Scientist: A phenylalanine on a strand of the target, a DUF3783 domain-containing protein from Thermotogota, offers a binder both a hydrophobic side chain and a backbone to pair with.

The target sequence is: MGSENPLVLYYTESEEEKRIVEEFFINYETIDCTGLEEKKLDSIISGEIEKASHKKWSSNHYSFMIFHKMESKEILEILKHIRQVSKSEWIFATTTENNLNWVLKDLLKELIEEHRNMHNIR

The starting nanobody is: QVQLVESGGGLVQAGGSLRLSCAASGFTDSGLLMAWFRRAPGKEREFVAAIDANDDSAFYTDSVKGRFTISRDHAKNTVSLQMNSLRPEDTAVYYCATIGKLLLQSYWGQGTRVTVSA

In silico complex, binder last:
């Protein structure tokens, strides 16, 4: 089980952004969360990655990257680089003790709401 | 609402010291890190120092290592930057920043001006 290593969970509906992520993170442990929307975050991290046969949820063009057990210095460097090479609007987050118990789609919905509040209301 | 308020800027001679402080309020989580950035006249904002919200480990840009010390007061929810052996090149507006943990977005203060005279 690789749960003690830093892990990058990502979710994107864009094939171009998916290739960018795969190229940049070639030396990282990653999980493509497409098809895992109904699973709990801790279950995904522990390796329960069997994908659903049909899509039930859409991210409305938002893409997501969630860092698990990654040091803050490394996260900061990753944010800087991704913002330089990607033209898409990525929403970045970390795992927390609280959010590990959430179903992925509920976490992504919460992240979208927080993102909109910071950019659309203000 | 997240608010960051910097203080402690001023005019100081080269070789002198200043201590900057940043009071943070309005957070619903502990954040990922708290940081100082600076913008010198005519230049882009650059990273100075950061402190991890969980284990208080600190990291610095090379030009300030050994001269600047970042620290955090958990009880007051403040972060400080002790700046020693100041050089004219350290002249800048210094900004306190934090990055939220649930949403990794930057929050910024209004800045405090530091001027280091030769």
């Amino acid at each position: 089980m690789g749960s003690e290593n830093p892990l990058v969970l990502y979710y994107t509906e864009s094939e171009e952004e998916k290739r960018i992520v795969e190229e940049f993170f070639i030396n990282y442990e990653t999980i493509d969360c497409t098809g895992l929307e109904e699973k709990k975050l801790d279950s995904i991290i522990s390796g329960e990655i069997e994908k659903a046969s049909h899509k039930k949820w859409s991210s409305n063009h938002y893409s997501f990257m969630i860092f698990h057990k990654m040091e803050s210095k490394e996260i900061l460097e990753i944010l800087k680089h991704i913002r330089q090479v990607s033209k898409s609007e990525w929403i970045f987050a970390t795992t927390t003790e609280n959010n590990l118990n959430w179903v992925l789609k509920d976490l992504l919905k919460e992240l979208i709401e927080e993102h909109r509040n910071m950019h659309n209301i203000r | 609402q997240v608010q960051l308020v910097e203080s402690g800027g001023g005019l100081v001679q080269a070789g002198g010291s200043l201590r900057l402080s940043c009071a943070a309020s309005g957070f619903t989580d502990s954040g990922l890190l708290m940081a100082w950035f600076r913008r010198a006249p005519g230049k882009e904002r650059e990273f100075v120092a950061a402190i991890d919200a969980n284990d208080d480990s600190a990291f610095y840009t090379d030009s300030v290592k050994g001269r600047f010390t970042i620290s955090r007061d958990h009880a007051k929810n403040t972060v400080s930057l002790q700046m020693n052996s100041l050089r004219p090149e350290d002249t800048a507006v210094y900004y306190c920043a934090t990055i939220g943990k649930l949403l990794l977005q930057s929050y910024w203060g209004q800045g405090t001006r530091v001027t280091v005279s030769a």

How do they meet, numbering each chain sequentially rather than by an antibody scheme?

Colleague: That residue is Phe92. The binder's Leu104, in CDR3, pairs with its backbone and nestles among target Phe67, Phe92, Ala93 and Thr94. CDR1, CDR2 and the framework cover the target helix bearing Ser72 and Leu76. Every structure here, and every gain, loss or tie, is computed rather than measured.

Scientist: What does G100R do in CDR3?

Colleague: Predicted binding is weaker. Gly100 has no stable target contact, and the arginine mutant cannot be placed reliably, so contacts offer no explanation.

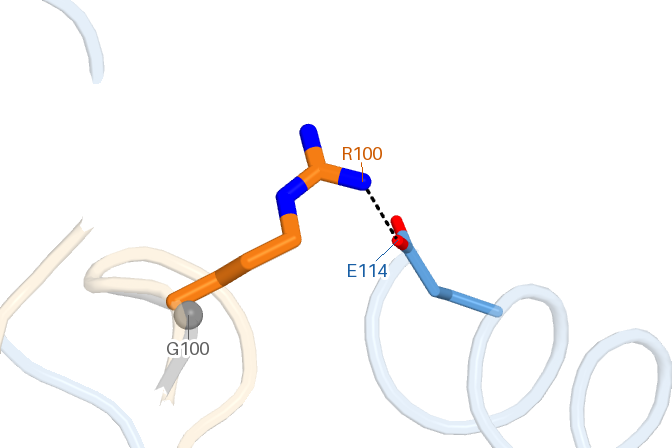
G100R near target Glu114, with the old side chain gray, the new one orange and target residues blue. Only one of the repeated predictions is pictured each time, with dashes for its possible hydrogen bonds; only those that persist from model to model count as bonds in the text.

Scientist: And S106A, further along that loop?

Colleague: It is a better predicted binder and becomes the current lead. Either side chain only grazes target Met118. However, the backbone pairing with target Thr94 passes from binder Lys101 to Leu102, and Lys101 leaves target Thr96, so the benefit may come from a shift in the loop.

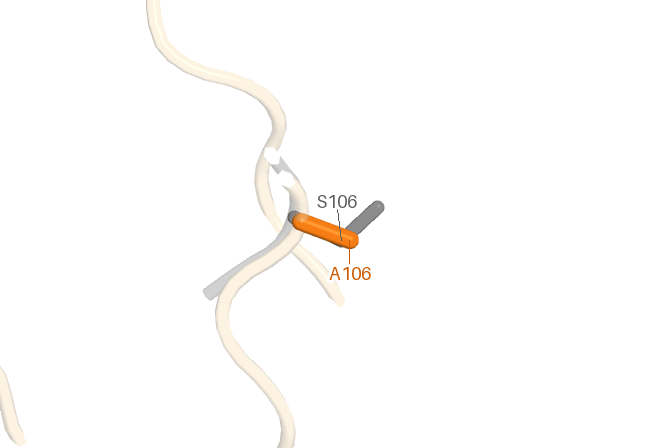
S106A, with no target residue close enough to draw.

Scientist: What about G100R with Ala106 in place?

Colleague: Predicted binding is weaker than for the current lead. Like glycine, the arginine finds no lasting partner. Binder Lys101 regains its backbone bond to target Thr94, which doesn't explain the decline.

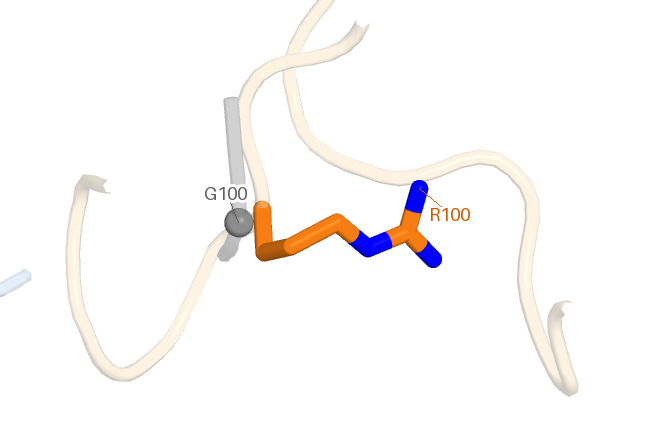
G100R, with no target residue within drawing range.

Scientist: How does D52R in CDR2 fare?

Colleague: It is a far poorer predicted binder, with no dependable pose. Asp52 hydrogen-bonds to target Ser72, and a long, positive side chain probably cannot reproduce what the short carboxylate does.

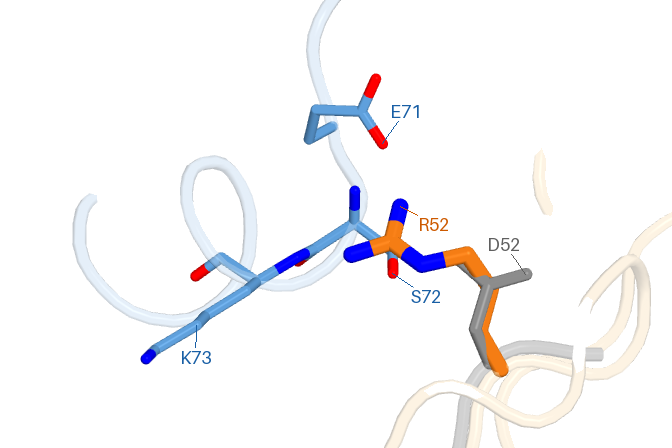
D52R laid onto the earlier design's pose, beside target Glu71, Ser72 and Lys73.

Scientist: What happens with L103S in CDR3?

Colleague: Predicted binding is much weaker. Leu103 rests against target Glu114, whereas the serine mutant's placement is uncertain. A small polar group likely leaves that helix surface poorly covered.

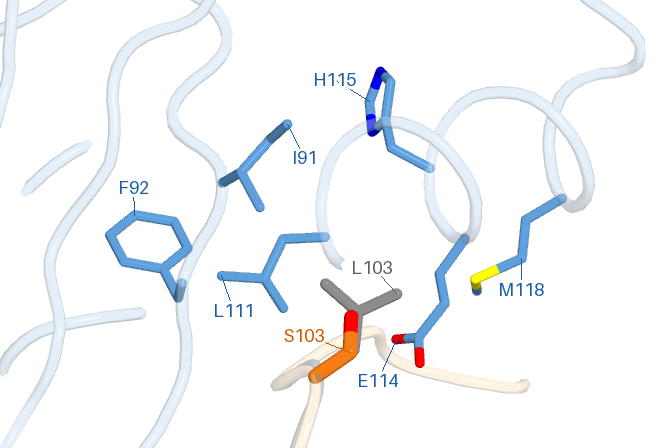
L103S with target Ile91, Phe92, Leu111, Glu114, His115 and Met118.

Scientist: And G31L+G100R+L102F, spanning CDR1 and CDR3?

Colleague: Predicted binding is stronger, and all three substitutions join the current lead. Arg100 now forms a salt bridge with target Glu114. Phe102 keeps the backbone bond to target Thr94, and where leucine lies against only Leu111, the broader ring also reaches Leu107, Glu110 and Glu114. Binder Leu103 picks up target Leu111, while position 31 still has no steady contact. Arginine's value seems to depend on its neighbours, but no single substitution can take the credit.

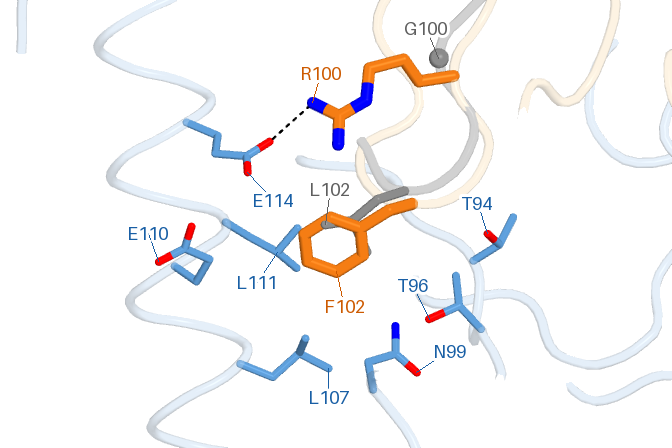
L102F+G100R among target residues including Thr94, Leu107, Glu110, Leu111 and Glu114.

Scientist: What does L104Y do in CDR3?

Colleague: This mutant is a much poorer predicted binder and has no reliable docking position. Leucine fits the pocket by target Phe67 and Phe92, where tyrosine's rigid ring and hydroxyl may be too bulky and too polar.

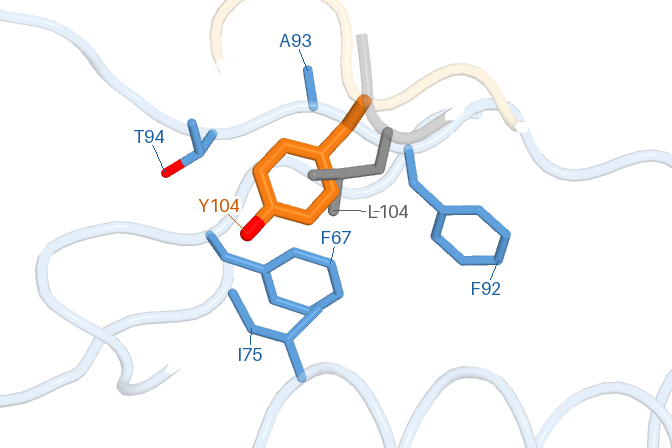
L104Y with target Phe67, Ile75, Phe92, Ala93 and Thr94.

Scientist: How about D52Q+K101Y+L104F, across CDR2 and CDR3?

Colleague: Predicted binding is far weaker, and the pose is unresolved. In the current lead, these positions supply hydrogen bonds to target Ser72 and Thr94 and the packing around Phe92. Losing a charge or adding either ring could be responsible.

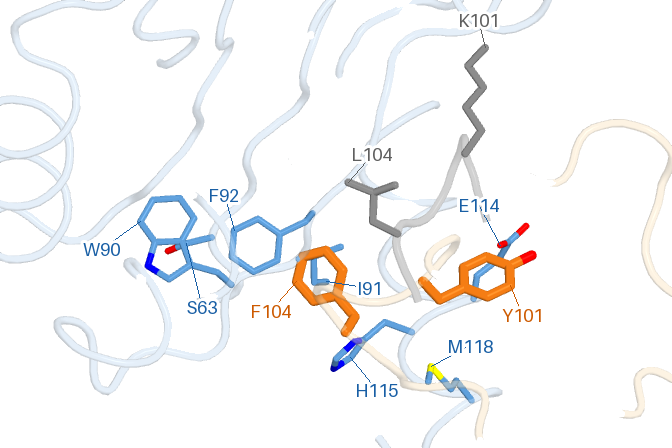
L104F+K101Y laid onto the earlier design's pose, near target residues including Trp90, Phe92, Glu114 and Met118.

Scientist: And L33D in CDR1?

Colleague: It makes a far poorer predicted binder that cannot be confidently positioned. Leu33 leans on target Ser72. Aspartate would replace that packing with a charge that is probably costly to bury.

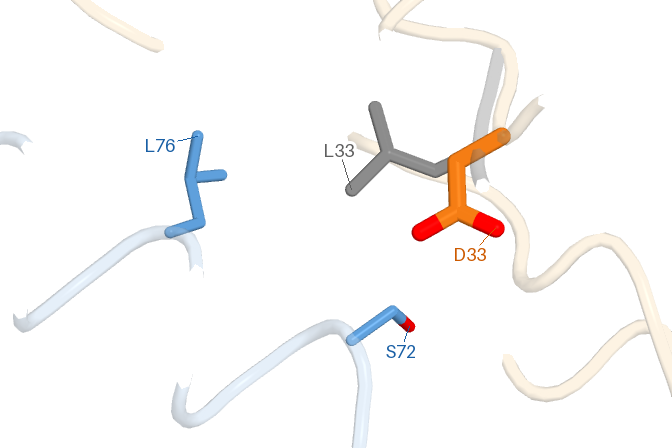
L33D laid onto the earlier design's pose, with target Ser72 and Leu76.

Scientist: What comes of K101H in CDR3?

Colleague: Predicted binding is about unchanged, so the current lead keeps lysine. Lys101 bonds to target Thr94 through its backbone. Histidine hydrogen-bonds to the same residue, and binder Phe102 adds a backbone bond there, so the exchange appears to be even.

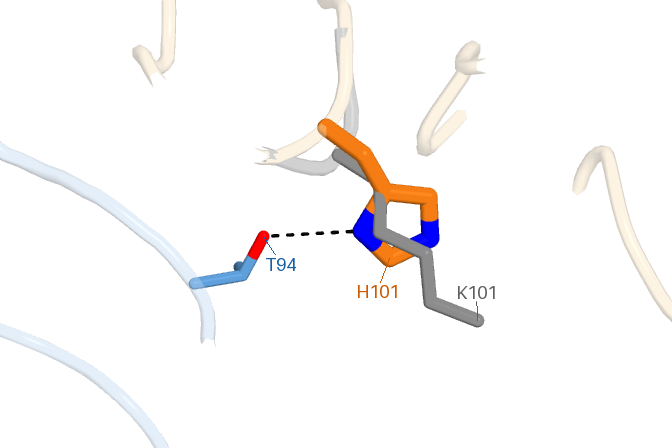
K101H beside target Thr94.

Scientist: What about L32W in CDR1?

Colleague: Predicted binding is much weaker, with no trustworthy pose. Leu32 sits against target Ser72 and Ile75, and there may be no room for an indole against that helix.

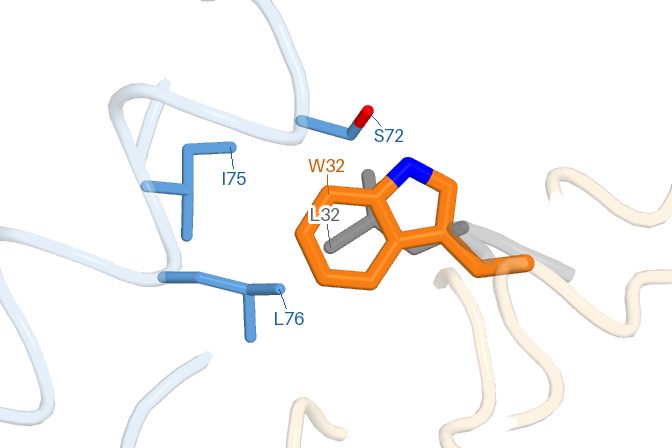
L32W with target Ser72, Ile75 and Leu76.

Scientist: How does L104M compare with the current lead?

Colleague: It is a poorer predicted binder. Methionine retains leucine's contacts and also reaches target Ile75 and Leu79, while binder Leu103 gains target Met118. Those additions don't explain the loss. Perhaps the flexible chain costs more to hold still than branched leucine.

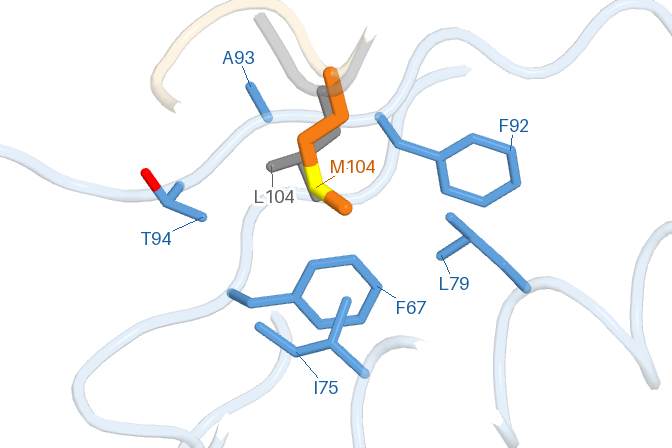
L104M among target Phe67, Ile75, Leu79, Phe92, Ala93 and Thr94.

Scientist: And R100G+F102L+L103N, all in CDR3?

Colleague: Predicted binding is weaker. The salt bridge to target Glu114 disappears. Leu102 loses the backbone bond to target Thr94 and merely brushes the surface that phenylalanine covers. Asn103 trades packing for a hydrogen bond to the backbone of target Leu111, and binder Leu104 gains target Leu79. The grip on the helix looks looser, though the substitutions' effects cannot be separated.

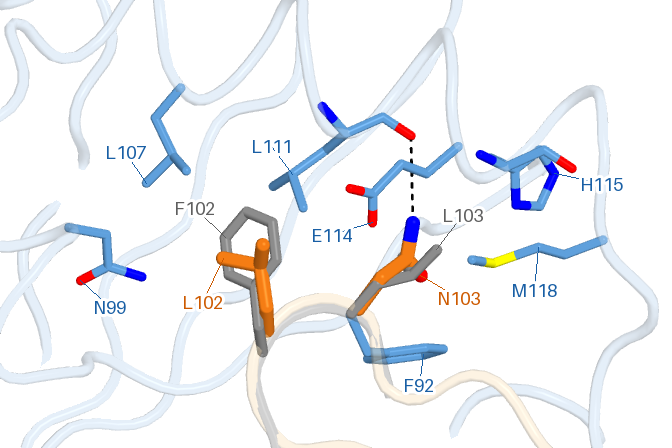
F102L+L103N with target residues including Phe92, Leu107, Leu111 and Glu114.

Scientist: What does D52R+R100I+F102M give?

Colleague: A far poorer predicted binder, without a settled pose. It removes the side chains that bond to target Ser72 and Glu114, along with the ring over Leu111. D52R is very damaging alone in an earlier lead, so it may be sufficient here.

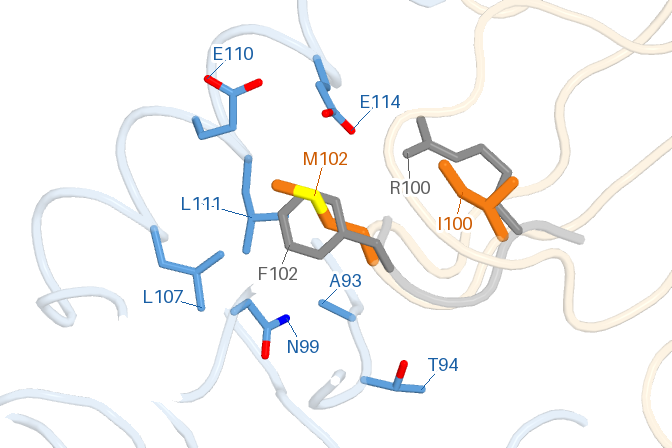
F102M+R100I near target residues including Thr94, Leu107, Leu111 and Glu114.

Scientist: And F102R by itself?

Colleague: Predicted binding is roughly level, and phenylalanine stays. Arginine preserves the backbone bond to target Thr94 and exchanges the ring's helix packing for contact with Thr96 and a salt bridge to Glu114. This patch mixes leucines with glutamates, so charge pairing can apparently stand in for hydrophobic cover.

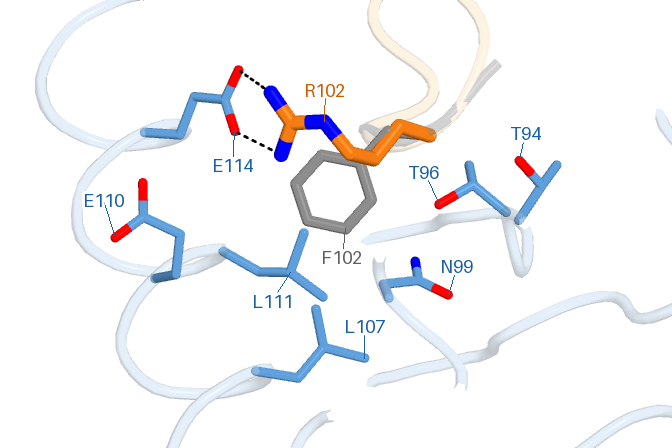
F102R with target residues including Thr94, Thr96, Leu111 and Glu114.

Scientist: What happens with L104N?

Colleague: Predicted binding is far weaker, and the mutant's placement is unclear. Asparagine is close to leucine in size, which suggests that its polar amide is unsuited to the pocket by target Phe67 and Phe92.

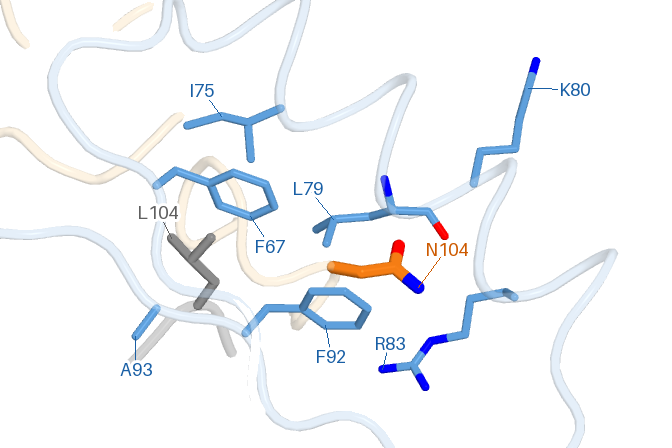
L104N laid onto the earlier design's pose, near target residues including Phe67, Ile75, Leu79 and Phe92.

Scientist: How about D29F in CDR1?

Colleague: It is a better predicted binder and becomes the current lead. Neither residue contacts the target consistently. Elsewhere, binder Phe102 gains a backbone hydrogen bond to target Thr94 as binder Lys101 loses one. An indirect effect on loop shape is possible, but the contacts leave the cause open.

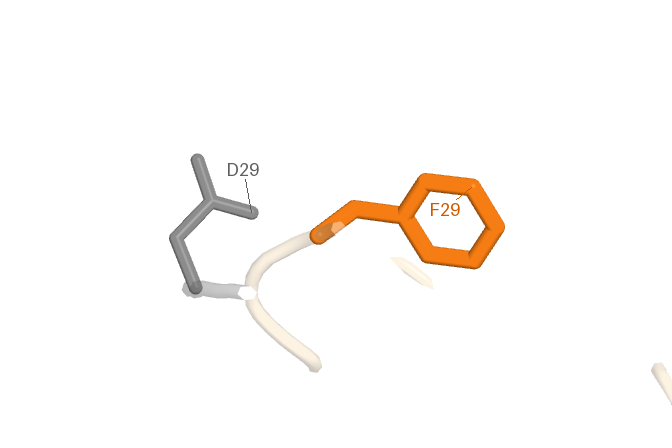
D29F, with no target residue near enough to show.

Scientist: Which design is best overall?

Colleague: The one carrying D29F+G31L+G100R+L102F+S106A. Its predicted binding is far stronger than the starting nanobody's, and the modelled interface is moderately confident.

Its sequence is: QVQLVESGGGLVQAGGSLRLSCAASGFTFSLLLMAWFRRAPGKEREFVAAIDANDDSAFYTDSVKGRFTISRDHAKNTVSLQMNSLRPEDTAVYYCATIRKFLLQAYWGQGTRVTVSA

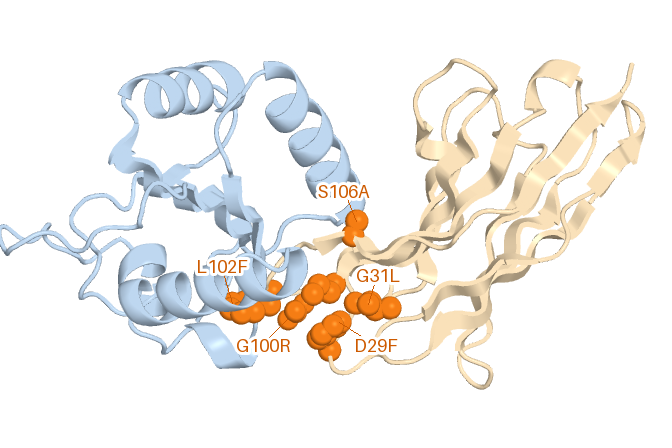
The whole final complex, with the target pale blue, the binder pale orange and side chains that differ from the start as orange spheres.

Scientist: So what does this target want from a binder?

Colleague: The predictions favor a CDR3 whose backbone pairs with target Phe92 and Thr94, with leucine at binder position 104 filling the adjoining pocket. Against the target helix bearing Leu111 and Glu114, they favor a hydrophobic Leu103 and either phenylalanine or arginine at 102. Arg100 is favored only in the combination with Leu31 and Phe102, where it reaches target Glu114. Binder position 101 accepts lysine or histidine, while Ala106 and Phe29 seem to help indirectly.

Around target Ser72, they favor keeping the binder's aliphatic Leu32 and Leu33 and its short, hydrogen-bonding Asp52. Binder Phe47 and Phe59 cover target Leu76, and binder Gln105 and Tyr107 cover target Met118, though no mutant tests them.

The predictions disfavor tyrosine, asparagine and, less severely, methionine at 104, a small polar residue at 103, a bulky ring at 32, a negative charge at 33 and arginine at 52.